A tryptophan, carried on a loop at the very start of the chain, is the most distinctive residue of this site on a DUF4259 domain-containing protein from Chlorobiales. Beside it lies a helical surface where alanines and isoleucines mingle with acidic side chains.

The target sequence is: MGIWGSDIFENDAAAAAKAIFDDALSEGLSVADATKRVREELDAIAQDESVAAVIHIALAALQLENKSLQPDIKSEVINIIKSGKSLSHWADLGEVNLTQRKQVLSVLGASLSA

The starting design, a 71-residue minibinder that meets the site with two helices, is: QSEIEKILESAEENLAFGKRLLKYYEDQARENPGDPKAAKKLERGERLLEQFEERYEEYKKEYEEELKRRQ

Predicted structure:
Amino acid sequence: MGIWGSDIFENDAAAAAKAIFDDALSEGLSVADATKRVREELDAIAQDESVAAVIHIALAALQLENKSLQPDIKSEVINIIKSGKSLSHWADLGEVNLTQRKQVLSVLGASLSA
Amino acid sequence: QSEIEKILESAEENLAFGKRLLKYYEDQARENPGDPKAAKKLERGERLLEQFEERYEEYKKEYEEELKRRQ
Repeated sequence: MGIWGSDIFENDAAAAAKAIFDDALSEGLSVADATKRVREELDAIAQDESVAAVIHIALAALQLENKSLQPDIKSEVINIIKSGKSLSHWADLGEVNLTQRKQVLSVLGASLSA
Repeated sequence: QSEIEKILESAEENLAFGKRLLKYYEDQARENPGDPKAAKKLERGERLLEQFEERYEEYKKEYEEELKRRQ
């Protein structure tokens, strides 16, 4: 998985999720159906649980941006943030990148819980 | 390994996700010849891989400049 920063969409998995999601909305799909499209296309591509967790974080952010956060996505991503299971690729880059990513996810978690 | 070395290493590993996604779309286009939706997905996969490569090069450059500032 390629990373160019610690913000939500500054990695290839999240950027791909956003591109698929936005294209689905432009085709007239609902937020729920756009979410399903992302899962269908990326489930085979995400080769480990950490990458799958990053994709789900991106989906929560996208749903929140579109004022349509679904309860199952919200609950799952709050648990992902608490467990830290999405962090391994930033941890591999080192403490600075890991700390920055944790801060980004803390802000998202607060937004999801509001 | 230092953070700097990890960021500067392995263009192949950094592009693997994008290449798998492109291959997935290529396979769908092959299985559905003439389908305009499969063709649009293929175009998206190609565009994404180009964007990922550009982002990684920019990120690497920023980190190399940070290295120079520390010396």

All structures here are computed, and every outcome is a prediction about binding rather than a measurement. Each round mutates the parent, meaning the best design so far, and is compared with it.

## Round 1: Proline at position 3

Mutating the binder's glutamate 3 to proline leaves predicted affinity about the same, so the parent stays. At the start of helix 1, Glu3 lies against target Leu93, Gly94 and Val96 and hydrogen-bonds to the backbone there. Proline keeps none of this, and binder Lys6 also lets go of target Asp92. These contacts apparently contribute little.

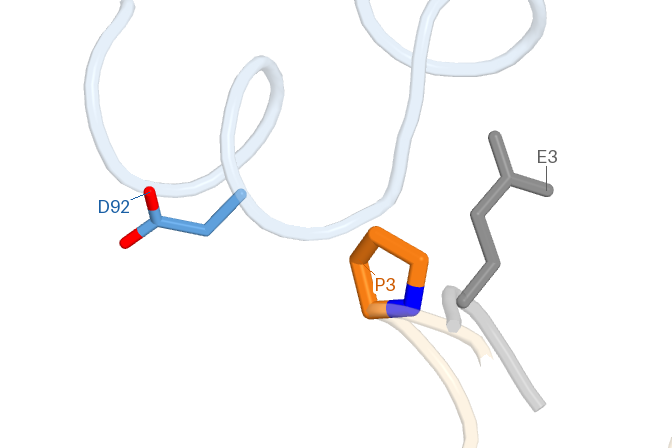
Glutamate 3 to proline near target Asp92, with the parent overlaid on the new pose; the old side chain is gray, the new one orange and target residues blue. Only one of the repeated predictions is pictured each time, with dashes for its possible hydrogen bonds; some don't hold up in repeat predictions, and the text doesn't count them.

## Round 2: Positions 17, 44 and 56

Together, phenylalanine 17 to tyrosine, arginine 44 to isoleucine and tyrosine 56 to arginine are predicted to diminish binding greatly, and are dropped. In the parent, Phe17 rests against target Asp12, Ala13, Ile45 and Val51, Arg44 forms salt bridges to target Asp23 and Glu41, and Tyr56 hydrogen-bonds to target Asp12. The variant cannot be placed reliably on the target, and this round alone cannot apportion the blame.

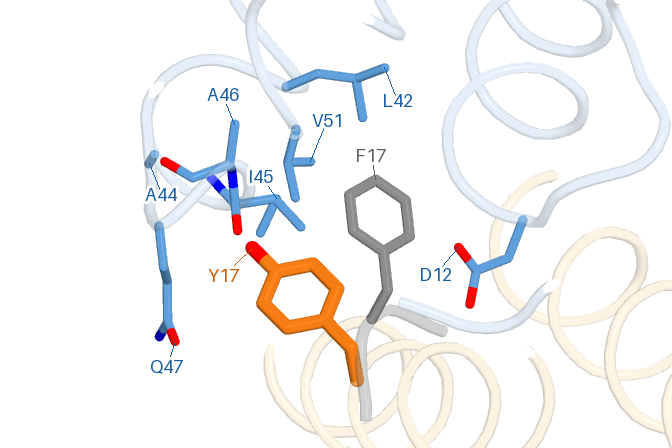
Phenylalanine 17 to tyrosine, overlaid on the parent's pose, near target Asp12, Ile45 and Val51.

## Round 3: Alanine at position 20

With arginine 20 to alanine in helix 1, predicted affinity hardly moves, and the parent is kept. The arginine reaches target Ile45 and Gln47 and hydrogen-bonds to the Ile45 backbone. Alanine only grazes Ile45, while binder Tyr24 picks up target Ala44. Either the arginine adds little or the new contact compensates.

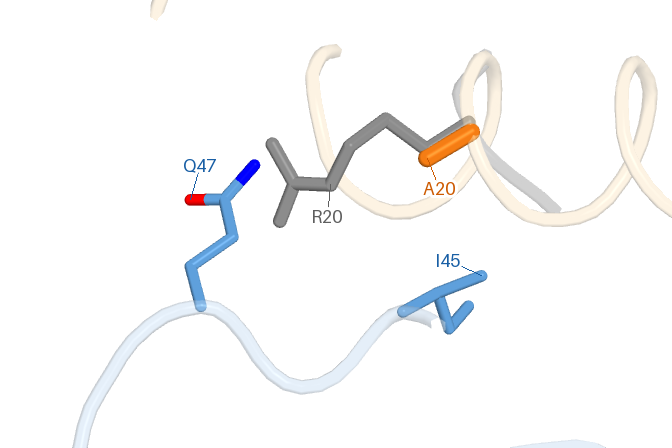
Arginine 20 to alanine beside target Ile45 and Gln47.

## Round 4: Valine at position 55

Changing arginine 55 to valine in helix 2 gives much lower predicted affinity, and the mutation is discarded. Both side chains touch target Trp4. Elsewhere, binder Ser10 and Glu13 gain hydrogen bonds to the backbone of the target's opening loop, while binder Glu3 and Lys6 lose contacts around target Leu93. The contacts do not clearly explain so large a loss. Perhaps valine, short and branched near the backbone, covers the indole ring less well or sits less comfortably in a helix.

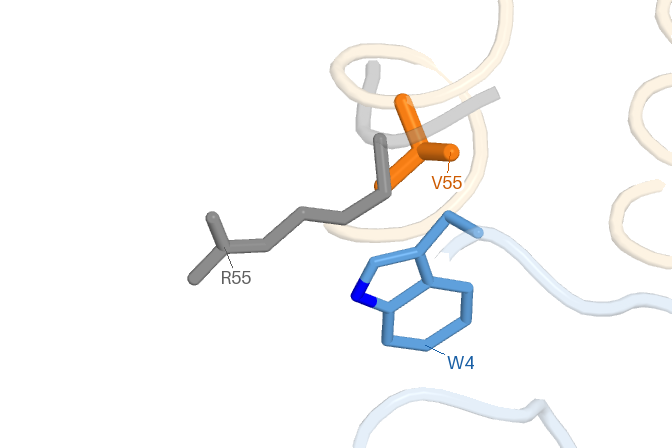
Arginine 55 to valine against target Trp4.

## Round 5: Tyrosine at position 52

Phenylalanine 52 to tyrosine is predicted to diminish binding, so phenylalanine stays. This helix 2 ring sits among target Trp4, Asp12 and Ala15. Tyrosine adds a hydrogen bond to the Asp12 backbone but loses Ala15, and helix 1 exchanges contacts much as in round 4. A hydroxyl needs room and must shed water to enter an interface, and the new bond may not repay that cost.

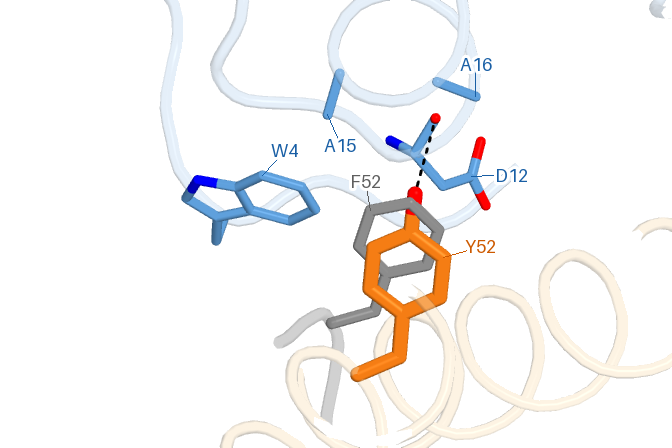
Phenylalanine 52 to tyrosine among target Trp4, Asp12, Ala15 and Ala16.

## Round 6: Positions 1, 9 and 14

Glutamine 1 to proline, glutamate 9 to lysine and asparagine 14 to serine make no appreciable difference to predicted affinity, and are not adopted. The first two positions have no lasting contact with the target before or after. Binder Asn14 only brushes target Met1, Gly2 and Asp12, whereas serine settles against Asp12 and hydrogen-bonds to it. The helix 1 exchange of round 4 also recurs, suggesting that it was not the main cause of that loss.

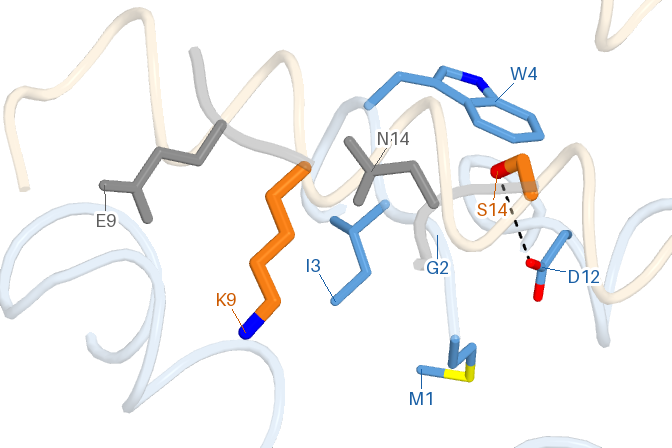
Asparagine 14 to serine and glutamate 9 to lysine, with target Met1 through Trp4 and Asp12.

## Round 7: Lysine at position 17

After mutating phenylalanine 17 to lysine, predicted affinity is far lower, and the parent stands. No dependable bound arrangement emerges. The ring normally covers a largely nonpolar patch formed by target Ala13, Ile45 and Val51. Although target Asp12 offers an opposite charge nearby, that seems a poor substitute for hydrophobic cover.

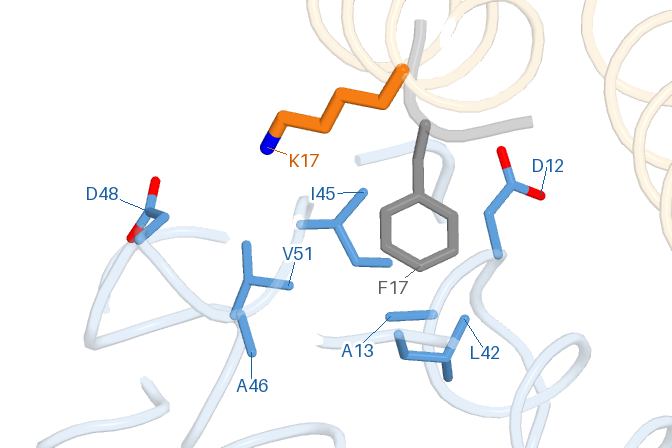
Phenylalanine 17 to lysine near target Asp12, Ala13, Ile45 and Val51.

## Round 8: Phenylalanine at position 63

Tyrosine 63 to phenylalanine is predicted to leave binding essentially unchanged, and is not carried forward. Late in helix 2, the tyrosine makes only glancing contact with target Asn97. That disappears with the hydroxyl, as does the side-on contact of binder Lys6 with target Asp92. The position looks peripheral.

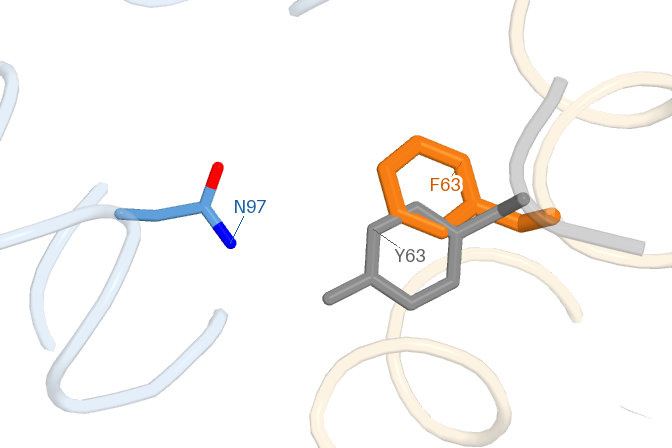
Tyrosine 63 to phenylalanine near target Asn97.

## Round 9: Glutamine at position 3

For glutamate 3 to glutamine, predicted affinity is level with the parent, which remains in place. Glutamine gives up the contacts along target Leu93 to Val96 and merely skims target Asp92. As with proline, the glutamate's backbone hydrogen bonds appear dispensable.

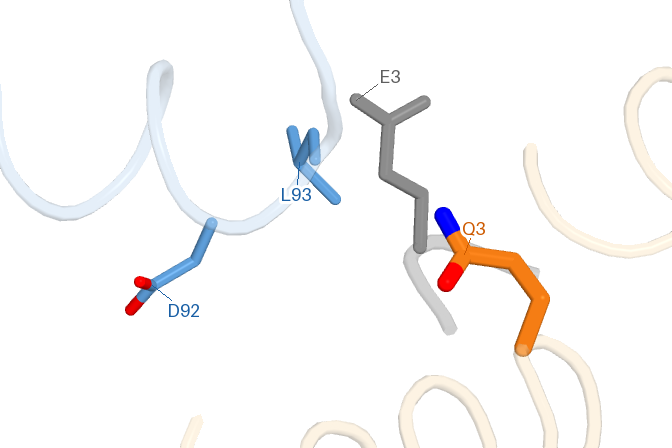
Glutamate 3 to glutamine near target Asp92 and Leu93, with the parent overlaid on the new pose.

## Round 10: Isoleucine at position 44

On its own, arginine 44 to isoleucine is predicted to diminish binding sharply, and is rejected. From helix 2, the arginine lies along target Ala19 and Ile20 and pairs its charged tip with target Asp23 and Glu41. The variant has no trustworthy placement, plausibly because isoleucine supplies neither the reach nor the charge. This mutation could account for round 2, though that does not clear its two companions.

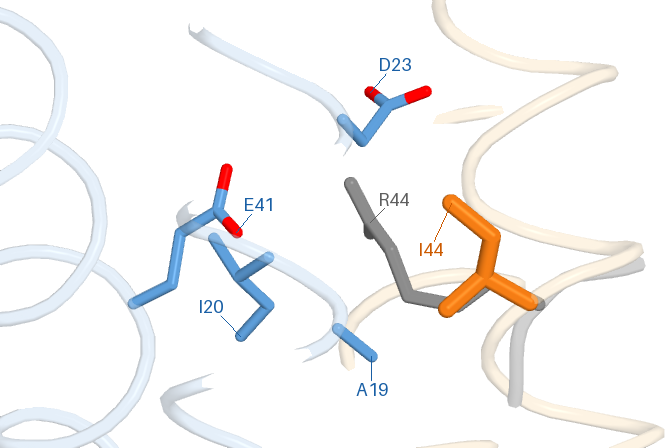
Arginine 44 to isoleucine with target Ala19, Ile20, Asp23 and Glu41.

## Round 11: Positions 3, 13 and 14

Combining glutamate 3 to methionine, glutamate 13 to lysine and asparagine 14 to serine is predicted to boost binding, and this becomes the parent. Binder Met3 lightly touches target Leu93 and Asn97, Lys13 lies against target Met1 more fully than the glutamate did, and Ser14 hydrogen-bonds to target Asp12. Binder Ser10 gains a bond to the backbone of target Ile3, and Tyr24 reaches target Ala44, while some contact with target Leu42, Val51 and Asp92 is lost.

No single mutation can take the credit, and Ser14 brought no net gain with different partners in round 6. Removing two negative charges and adding a positive one may suit this acidic target.

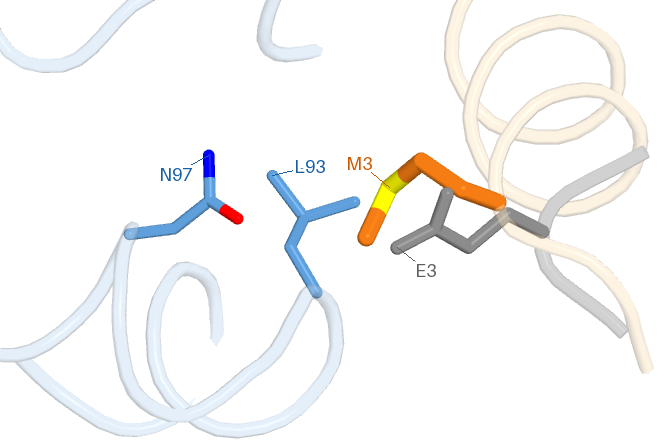
Glutamate 3 to methionine near target Leu93 and Asn97, with the previous parent overlaid on the new pose.

## Round 12: Leucine at position 7

With isoleucine 7 to leucine, predicted affinity is higher, and the mutation joins the parent. The isoleucine makes no persistent target contact, while leucine just reaches target Ile3. Binder Lys6 gains a hydrogen bond to the backbone of target Leu93, and binder Arg20 slips off target Ile45. These modest changes explain the gain only partly; leucine's greater preference for helices may also help.

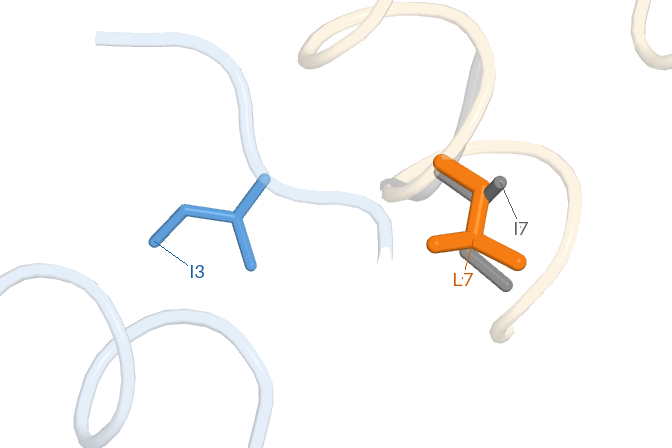
Isoleucine 7 to leucine beside target Ile3.

## Round 13: Positions 10, 25 and 41

Serine 10 to arginine, tyrosine 25 to glutamate and lysine 41 to serine lower predicted affinity, and are set aside. Binder Arg10 trades the serine's bond to target Ile3 for backbone bonds to target Met1 and His89 and a salt bridge to target Asp92. Target Glu41, however, loses both its hydrogen bond from binder Tyr25 and its salt bridge from binder Lys41, and now faces another glutamate. That loss and repulsion probably outweigh anything the arginine adds, though the mutations are not tested separately.

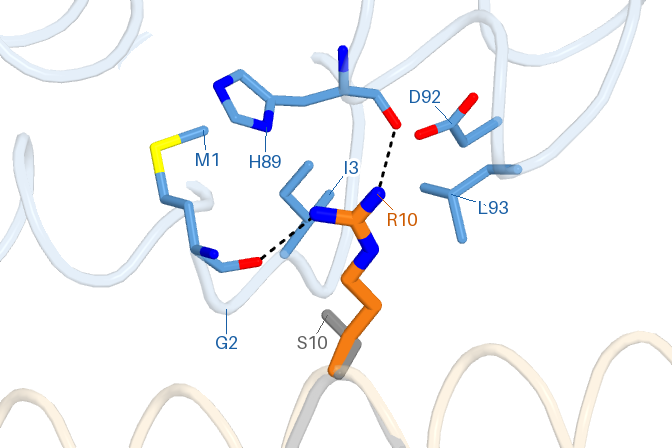
Serine 10 to arginine among target Met1, Gly2, Ile3, His89 and Asp92.

## Round 14: Positions 13, 44 and 48

Returning lysine 13 to glutamate, along with arginine 44 to lysine and leucine 48 to isoleucine, is predicted to diminish binding severely. The parent is retained. Binder Lys44 keeps the salt bridge to target Asp23 but not to Glu41, and Ile48 keeps target Ala19 but loses Ala16. Binder Arg47 also loses its bridge to Asp23, and binder Lys41 ends up near the like charge of target Arg37. Binder Glu13 gains a backbone bond to target Met1 but restores a negative charge. The two conservative-looking swaps may spoil a close fit, although the reversal could contribute too.

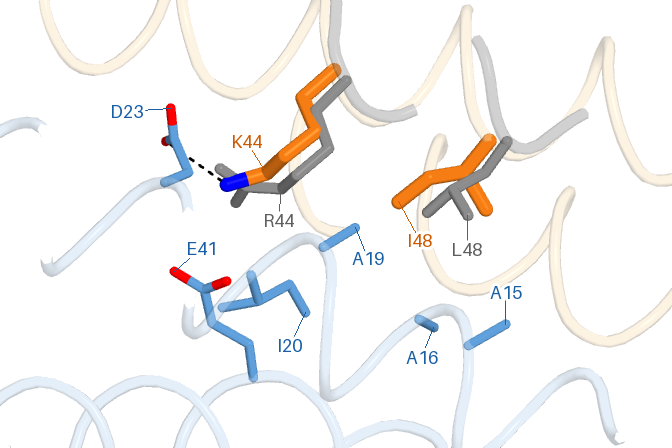
Arginine 44 to lysine and leucine 48 to isoleucine over target Ala16, Ala19, Asp23 and Glu41.

## Round 15: Positions 25, 48 and 59

The set of tyrosine 25 to leucine, leucine 48 to tyrosine and tyrosine 59 to lysine has far lower predicted affinity and goes no further. Its position on the target is too uncertain to read contacts from. Leucine cannot replace Tyr25's hydrogen bond to target Glu41, and tyrosine may be too bulky where Leu48 meets target Ala16 and Ala19. Binder Tyr59 only skirts target Trp4 in this parent, making it a less obvious suspect.

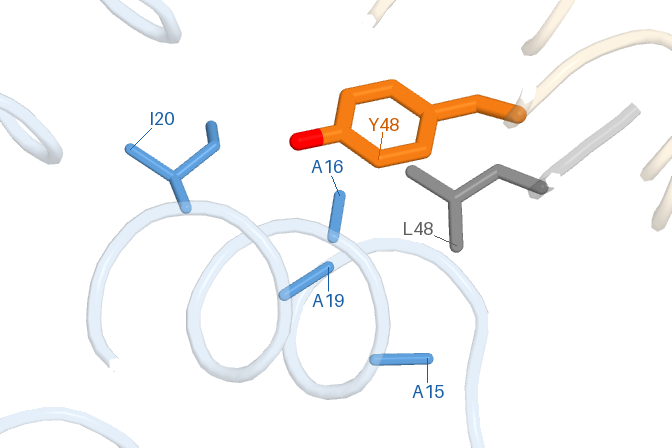
Leucine 48 to tyrosine with target Ala15, Ala16, Ala19 and Ile20.

## Round 16: Positions 24, 41 and 55

Under tyrosine 24 to lysine, lysine 41 to arginine and arginine 55 to leucine, predicted affinity holds roughly steady, and the parent stays. Binder Lys24 exchanges the ring's contacts with target Glu41, Ala44 and Ile45 for a bond to the Glu41 backbone, and binder Arg41 lacks the lysine's salt bridge. Binder Leu55 still lies against target Trp4, which binder Tyr59 now meets more fully. The contrast with valine suggests that shape matters more than charge at position 55, although the parent and accompanying mutations differ.

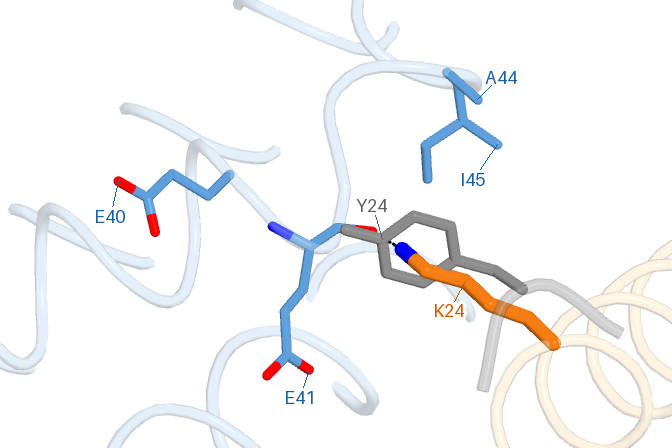
Tyrosine 24 to lysine near target Glu40, Glu41, Ala44 and Ile45.

## The resulting design

The best design comes from round 12 and has higher predicted affinity than the start, with a confidently modelled interface. It carries glutamate 3 to methionine, isoleucine 7 to leucine, glutamate 13 to lysine and asparagine 14 to serine.

Its sequence is: QSMIEKLLESAEKSLAFGKRLLKYYEDQARENPGDPKAAKKLERGERLLEQFEERYEEYKKEYEEELKRRQ

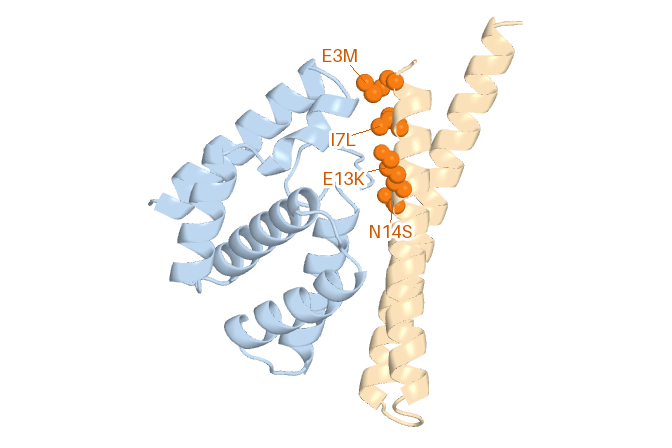
The final complex, with the target pale blue, the binder pale orange and side chains that differ from the start as orange spheres.

## What this target wants

The predictions favor a hydrophobic center on the binder: Phe17 over target Ala13 and Ile45, Phe52 beside target Trp4, and probably Leu48 over target Ala16 and Ala19. They favor arginine at binder position 44, spanning target Asp23 and Glu41, and a side chain such as arginine or leucine at 55 against the tryptophan. Hydrogen-bond donors or positive charges appear to suit positions 25 and 41, which face target Glu41.

The predicted gains lie early in helix 1, from Leu7 and from Met3, Lys13 and Ser14 as a group, while positions 3, 20 and 63 tolerate the substitutions tried. The predictions argue against lysine at 17, isoleucine at 44, tyrosine at 52 and valine at 55 and, less directly, against an acid at 25 or a bulky ring at 48. An extra hydrogen bond does not by itself raise predicted affinity, especially when nonpolar fit or charge pairing is given up alongside it.